The target is an antibiotic biosynthesis monooxygenase from Pseudomonadota. Its binding site spans helices, a loop and an exposed strand, and the binder was a 119-residue nanobody. All structures and binding effects described here were computed, not measured.

Target sequence: MNEAMEITTFQLAKGITMKGFIAANTDVDEWLKKQPGFILRCICKGRDGRIIDMLLWRSAREGQRAASSIMTELSESPVHAAIDRSTVDWSIRTLWHRIDGSMT

Starting nanobody: QVQLVESGGGLVQPGGSLRLSCAASGSISSFMFTGWYRQAPGEQRESVASMGRAGRTYYADSVKGRFTISRDNAKNTVALQMNSLKPEDTAVYYCHALQFKDGRSRNYWGQGTQVTVSS

Computed backbone of the complex, before any changes:
């Protein structure tokens, strides 16, 4: 099974700041740490102000399962109200290449 | 591949009620979100109400307590009950769905239905 990259882009809901959005992810971050196959998450802002949310998974299947279950398992999360849902672009794809920086 | 068709718009007096319906060609239980947006002339489209897969609902502050979103998975429909209508609710109302399938997302929009609230 190849590792997978999940990428989600979106606009924040009206009135939501970047700091407010990051704060709205506290429960999502804790939930992700418990998900089978979760490796890492990085969030940044693109030049047009859209959020870029990138995750790595041990497999695409594990990432797809988590994406399909987040609405049920975190239904009360403040993150859902922070996103303009009509602007969401989500994909998950298997990796062809990965290297890590190491200090050892 | 998913088609959304709205119905139920019309002309109503202030304080009146309307029920909008959105029929989906696919299973609505699979959508990450379904909901309603509206757009008045010269304005940007805005979220009115939405529902996640688990049934949690979200409302714009301007409609809380007056509008209710619901869905019927057996009929593949999403409805918006609009009570205590005001002139500022006048807009074209659009059904929207967000689907995650085959490792990608898709946004689907209905054609829109006009709601007019006037004396």
């Amino acid at each position: 099974m190849n590792e997978a990259m999940e990428i989600t882009t979106f606009q924040l809901a009206k009135g939501i700041t970047m700091k407010g959005f990051i704060a709205a992810n506290t429960d999502v971050d804790e939930w992700l740490k418990k998900q089978p196959g979760f490796i890492l998450r990085c969030i940044c802002k693109g030049r047009d102000g859209r959020i870029i949310d990138m995750l790595l998974w041990r497999s695409a299947r594990e990432g797809q399962r988590a994406a399909s279950s987040i609405m049920t398992e975190l239904s009360e999360s403040p993150v859902h109200a922070a996103i303009d849902r009509s602007t969401v672009d989500w994909s998950i794809r298997t990796l062809w290449h990965r290297i890590d920086g190491s200090m050892t | 591949q998913v088609q959304l068709v709205e119905s139920g718009g019309g002309l109503v007096q202030p304080g009146g009620s309307l029920r909008l319906s959105c029929a989906a060609s696919g299973s609505i239980s699979s959508f990450m979100f379904t909901g309603w947006y509206r757009q008045a002339p010269g304005e940007q489209r805005e979220s009115v109400a939405s529902m996640g897969r688990a049934g949690r609902t979200y409302y714009a502050d301007s409609v809380k307590g007056r509008f209710t979103i619901s869905r019927d998975n057996a009929k593949n429909t999403v409805a918006l009950q609009m009570n205590s209508l005001k002139p500022e609710d006048t807009a074209v109302y659009y059904c929207h769905a967000l689907q995650f399938k085959d490792g990608r997302s898709r946004n689907y929009w209905g054609q829109g239905t006009q709601v007019t609230v006037s004396s």

Residues are numbered sequentially along each chain, not by an antibody scheme.

The first mutant combined Phe33→Leu in CDR1 with Ser105→Asp in CDR3. Swapped into the starting design, the pair was predicted to impair binding severely. Phe33 had rested against the target's Met71, His80 and Arg85, while Ser105 had hydrogen-bonded to the backbone of its Trp90. The mutant could not be placed reliably on the target, and either mutation could have been responsible.

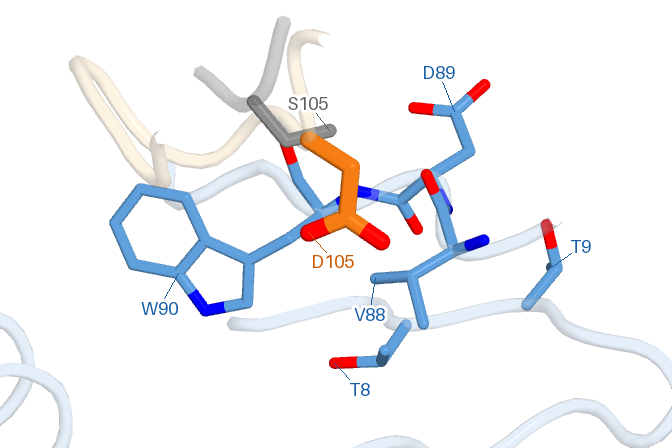
Ser105→Asp laid onto the earlier pose near the target's Val88, Asp89 and Trp90, with the old side chain gray, the new one orange and target residues blue. Dashes in these pictures mark polar contacts in a single prediction; the text follows the consensus of the predictions, so the two can differ.

In the variant with Tyr58→Phe in CDR2 and Gly103→Phe in CDR3, predicted recognition of the target was better. Position 58 gave up a hydrogen bond to the target's Ser75 backbone but added contact with Ala81. Phe103 kept glycine's backbone bond to the target's Ile92, gained one to Gln64, and laid its ring against Ala60, Gln64 and Ile92. Covering that surface plausibly helped, though the two mutations were not tested separately. This became the running best.

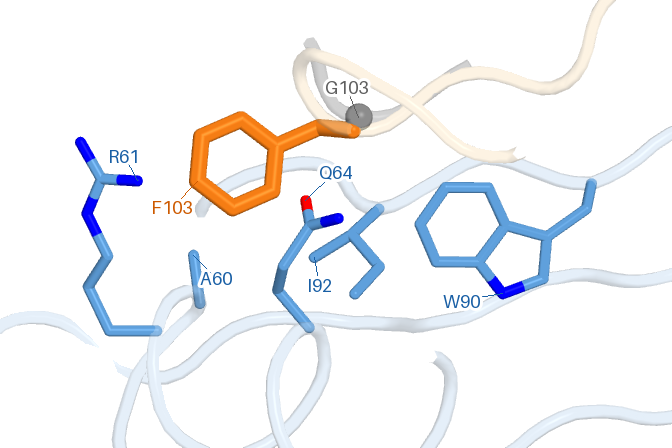
Gly103→Phe beside the target's Ala60, Gln64 and Ile92.

With Arg56→His in CDR2, plus Leu98→Met and Phe103→Asp in CDR3, the binder was expected to bind far less avidly. Arg56 had bonded to the target's backbone from Ser75 to Ser77, whereas the shorter histidine reached only Ser75. Met98, like leucine, touched the target's Val88. Asp103 formed a salt bridge with the target's Arg93 but left Ala60 and Gln64, and the new charge pair evidently did not offset the combined losses.

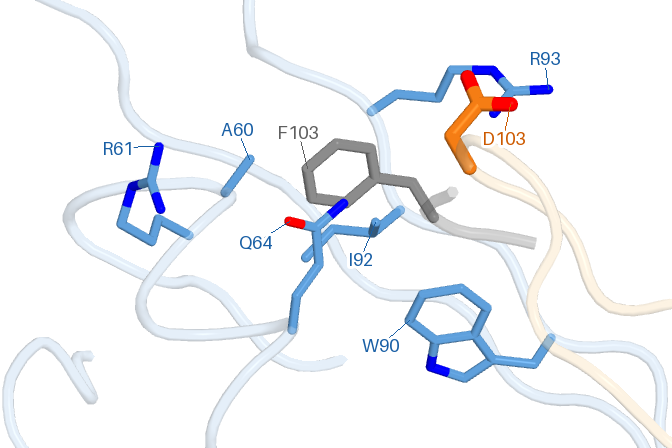
Phe103→Asp near the target's Ala60, Gln64, Ile92 and Arg93.

For Ser105→Met alone, the model expected binding to fall steeply. Methionine lay against the target's Val88 and Trp90, but both of serine's hydrogen bonds to Trp90 disappeared, and CDR2 lost several as well. A small hydroxyl side chain probably lets CDR3 sit close to the target's strand, where a longer one disturbs the pairing.

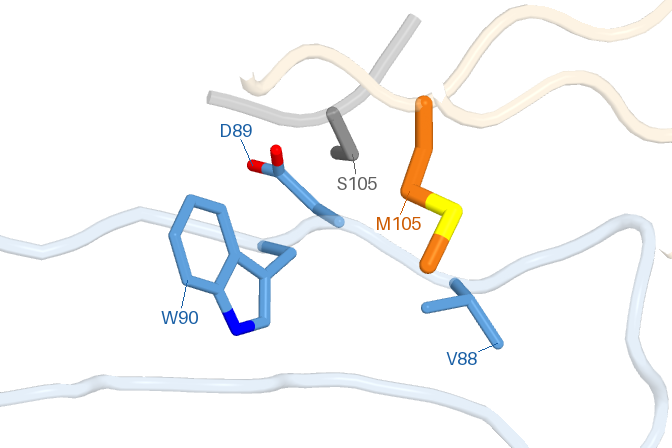
Ser105→Met next to the target's Val88, Asp89 and Trp90.

Swapped into the running best, Ser50→Glu in CDR2 boosted predicted binding. Serine had hydrogen-bonded to the target's Arg85; glutamate lay against it and formed a salt bridge. The opposite charges apparently outweighed two losses: the bond from framework Tyr37 to the target's Asp84, and Phe58's contact with Arg85. Glu50 was carried forward.

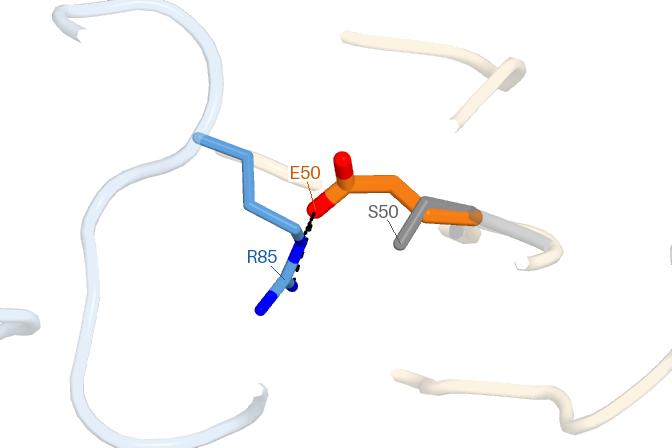
Ser50→Glu beside the target's Arg85.

In the Ser105→Tyr variant, modelled recognition was far poorer. Serine had fitted against the target's Trp90, but tyrosine yielded no trustworthy complex. Since tyrosine also carries a hydroxyl, bulk was the likely problem.

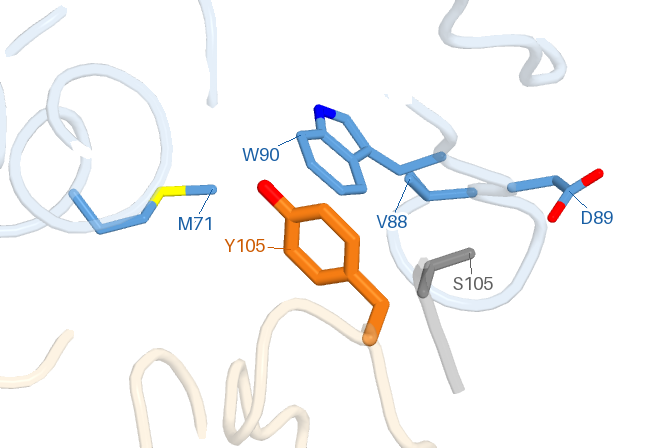
Ser105→Tyr shown with the target's Met71, Val88, Asp89 and Trp90.

With Met32→Gly in CDR1, the binder was predicted to bind much as before. Its contact with the target's Met71 nearly vanished, but Phe100 in CDR3 picked up Met71 while leaving Ala67, perhaps compensating. The running best kept Met32.

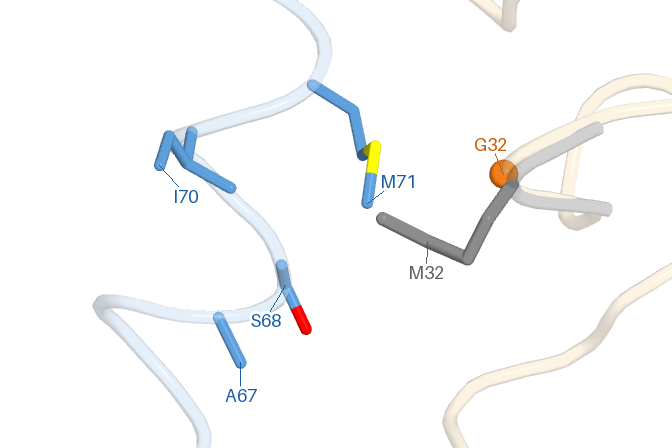
Met32→Gly near the target's Ala67, Ser68 and Met71.

For Glu50→Met together with Phe103→Glu and Asn107→Arg in CDR3, the model expected a large drop in binding. Met50 lost the salt bridge to the target's Arg85 and found no lasting partner. Glu103 hydrogen-bonded to the target's Gln64 but no longer covered Ala60. Arg107 added a salt bridge to the target's Asp89 and a bond to its Ser86 backbone. As a set, the new polar contacts seem to have been a poor trade.

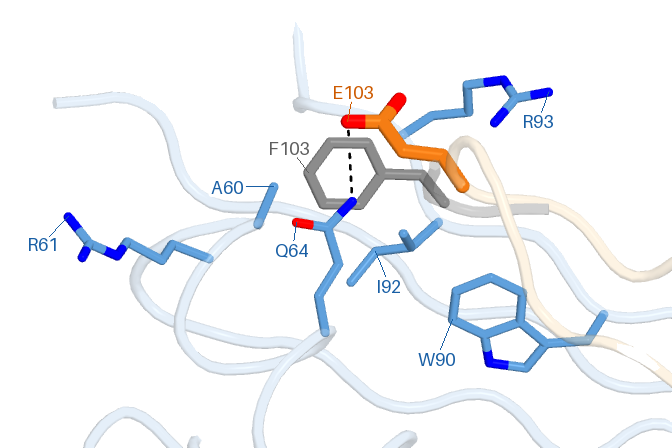
Phe103→Glu among the target's Ala60, Gln64, Ile92 and Arg93.

Introduced together, Ala54→Trp and Phe58→Trp in CDR2 and Phe103→Val impaired predicted binding. Position 54 switched from the target's Thr72 to Met71, and Trp58 kept His80 but lost Ala81. Val103 still touched the target's Ile92, yet seemed too short to reach Ala60 and Gln64, suggesting that hydrophobicity alone does not fill this spot.

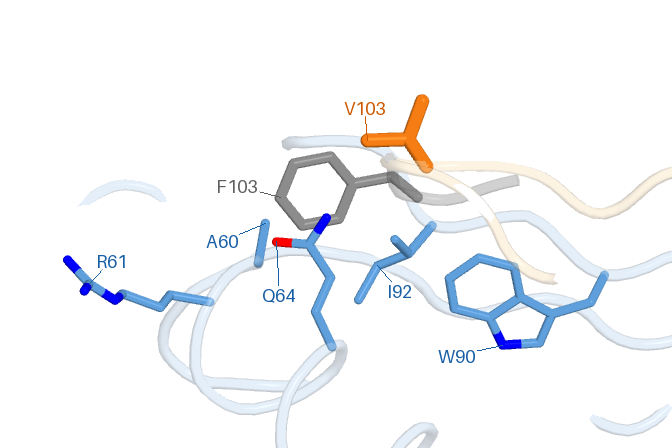
Phe103→Val near the target's Ala60, Gln64 and Ile92.

In the variant carrying Glu50→Ser, Phe100→Leu and Phe103→Gly, computed recognition was poorer. The two reversions reduced the salt bridge with the target's Arg85 to a hydrogen bond and left position 103 with only its backbone link to Ile92. Leu100 kept the target's Trp90 but lost Ala67 and Val88. All three thinned the interface, so none could be singled out.

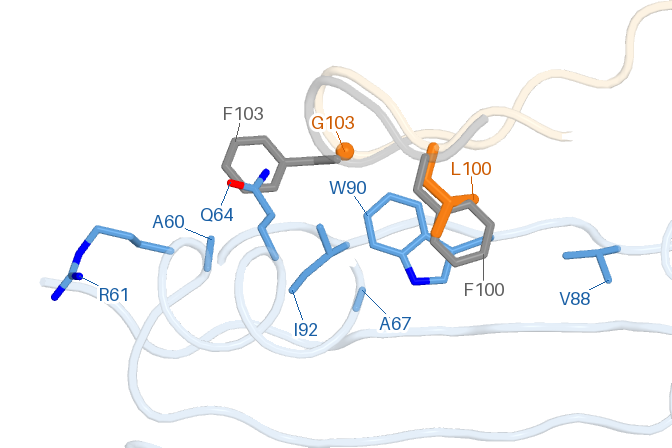
Phe103→Gly and Phe100→Leu facing the target's Ala60, Gln64, Ala67, Val88, Trp90 and Ile92.

With Leu98→Ile, Phe100→Ile and Phe103→Trp, the binder was expected to bind much less avidly. Ile98 moved from the target's Val88 to Arg85, and Ile100 retained only Trp90, so neither covered Val88. Trp103 preserved phenylalanine's packing but lost the backbone bond to the target's Gln64. Two β-branched residues may have distorted CDR3, although the larger ring could also have contributed.

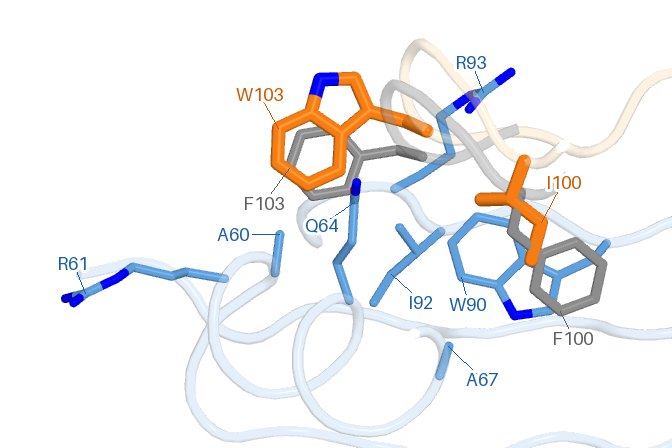
Phe103→Trp and Phe100→Ile with the target's Ala60, Gln64, Ala67, Trp90 and Ile92.

For Glu50→Trp, the model expected binding to fall. Tryptophan still lay against the target's Arg85, and Tyr37 regained its bond to the target's Asp84, but the salt bridge was gone. This single mutation suggested that glutamate's charge mattered more than simple contact.

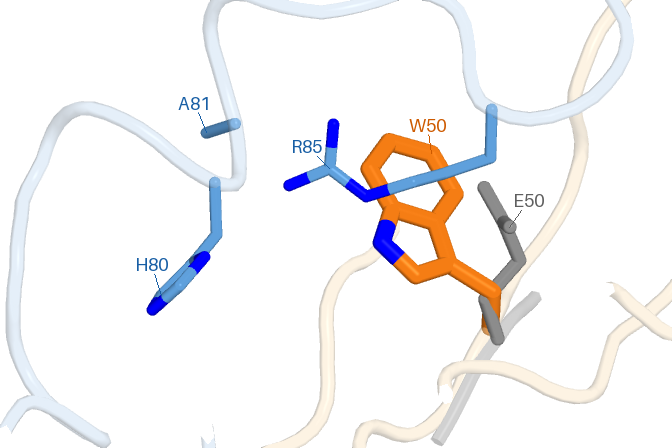
Glu50→Trp beside the target's His80, Ala81 and Arg85.

Swapped into the running best, Arg56→Tyr with His96→Tyr and Arg104→Gln in CDR3 weakened predicted binding. Tyr56 leaned on the target's Ser75 and Glu76 but lacked arginine's backbone bonds and its salt bridge to Glu76. Position 96 shifted from the target's Ser86 to Arg85. Gln104 replaced a like-charge encounter with the target's Arg93 by a hydrogen bond, which looked helpful, so the cost more likely lay at 56 or 96.

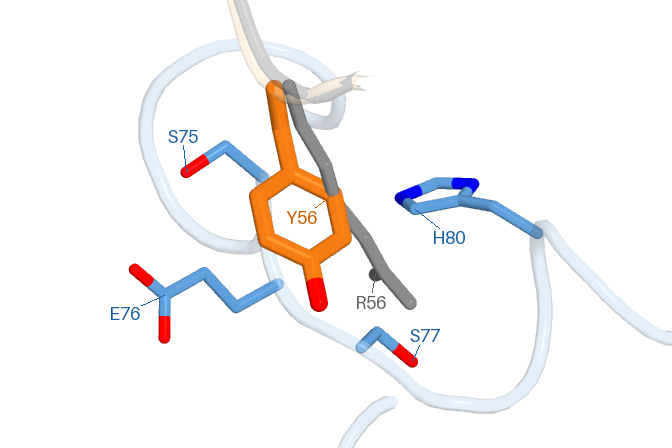
Arg56→Tyr against the target's Ser75, Glu76 and Ser77.

In the variant with Phe100→Leu and Phe103→Tyr, predicted recognition was essentially intact. Leu100 again touched only the target's Trp90, while Tyr103 reproduced phenylalanine's contacts with Ala60, Gln64 and Ile92. Leucine thus looked tolerable, pointing to the reversions at 50 and 103 as the likelier cause of the earlier decline with Leu100. The running best stayed unchanged.

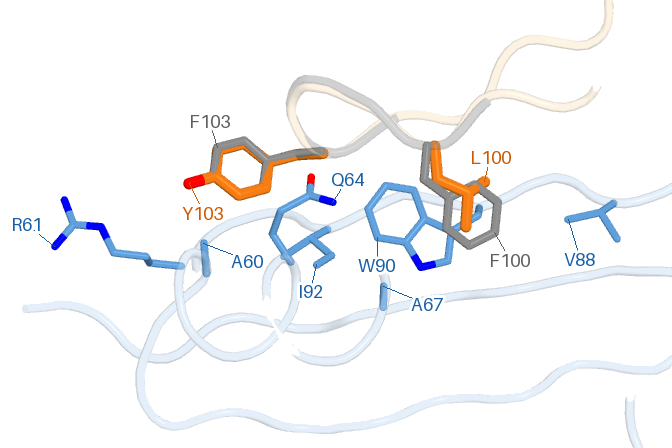
Phe103→Tyr and Phe100→Leu near the target's Ala60, Gln64, Val88, Trp90 and Ile92.

With Met32→Ile, Phe33→Trp and Phe58→Leu, the binder was predicted to bind more avidly. Ile32 maintained contact with the target's Met71, while Trp33 left Met71 and stayed on His80 and Arg85. Leu58 held the target's His80 and Ala81 and added Arg85. The trio may have fitted more snugly around His80 and Arg85, though the contacts only partly explain the gain. All three were carried forward.

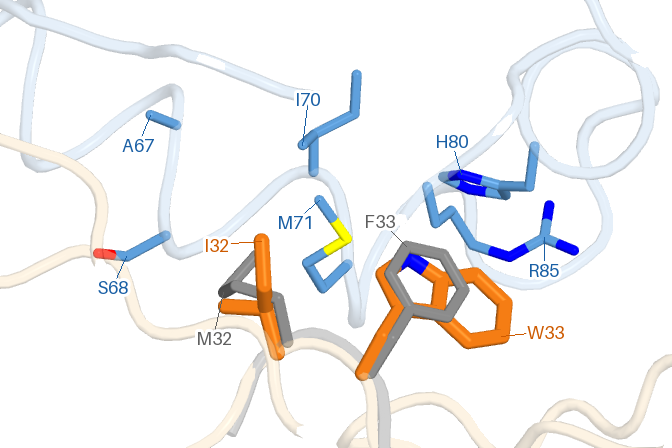
Phe33→Trp and Met32→Ile around the target's Met71, His80 and Arg85.

For Arg104→Phe, the model expected binding to hold roughly steady. The mutation removed the positive charge near the target's Arg93 and added contact with Ser91, but neighboring Phe103 lost its backbone bond to Gln64. Either these effects cancelled or the repulsion had mattered little, and Arg104 stayed.

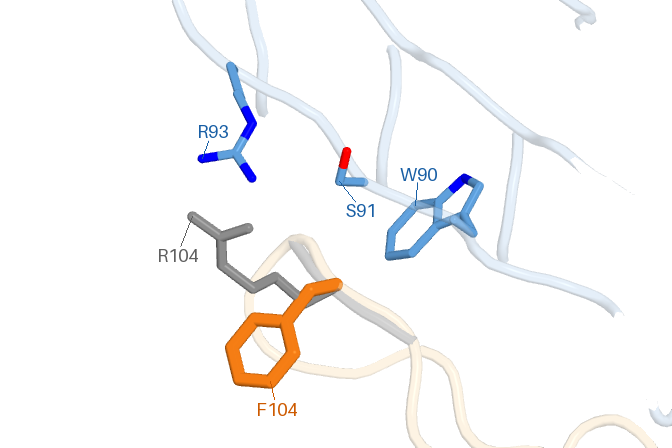
Arg104→Phe beside the target's Trp90, Ser91 and Arg93.

The best design overall carried Met32→Ile, Phe33→Trp, Ser50→Glu, Tyr58→Leu and Gly103→Phe. Its predicted binding was far better than that of the start, and its interface was modelled with confidence.

Final nanobody: QVQLVESGGGLVQPGGSLRLSCAASGSISSFIWTGWYRQAPGEQRESVAEMGRAGRTLYADSVKGRFTISRDNAKNTVALQMNSLKPEDTAVYYCHALQFKDFRSRNYWGQGTQVTVSS

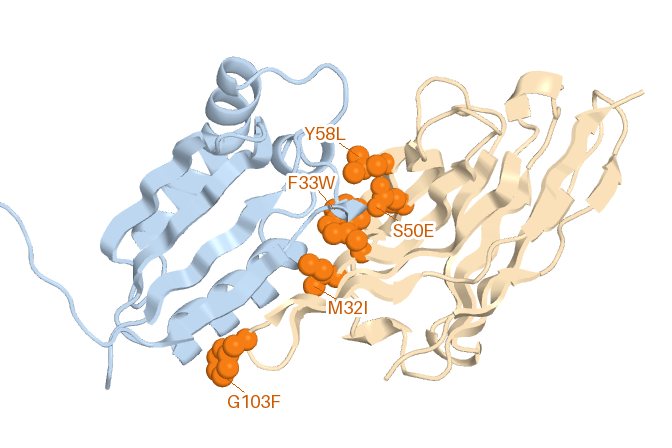
The final complex, with the target pale blue, the binder pale orange and the side chains that differ from the start as orange spheres.

The predictions favor a binder that pairs CDR3 with the target's strand while surrounding its Arg85. Along the strand, they favor a small serine at binder position 105, bonded to Trp90, and phenylalanine or tyrosine at 103, covering Ala60, Gln64 and Ile92. Leu98 and Phe100 supply hydrophobic cover for the target's Val88 and Trp90. Around Arg85, the clearest preference is glutamate at 50, supported by nonpolar packing from Trp33 and Leu58, which were only tested together with Ile32. Arginine at 56 appears to suit the target's Glu76 and the loop backbone around it. Positions 32 and 104 look more forgiving.

The predictions most clearly disfavor bulk at 105 and loss of the negative charge at 50. More tentatively, since these came in combinations, they argue against small or acidic residues at 103, isoleucines at both 98 and 100, and replacing Arg56.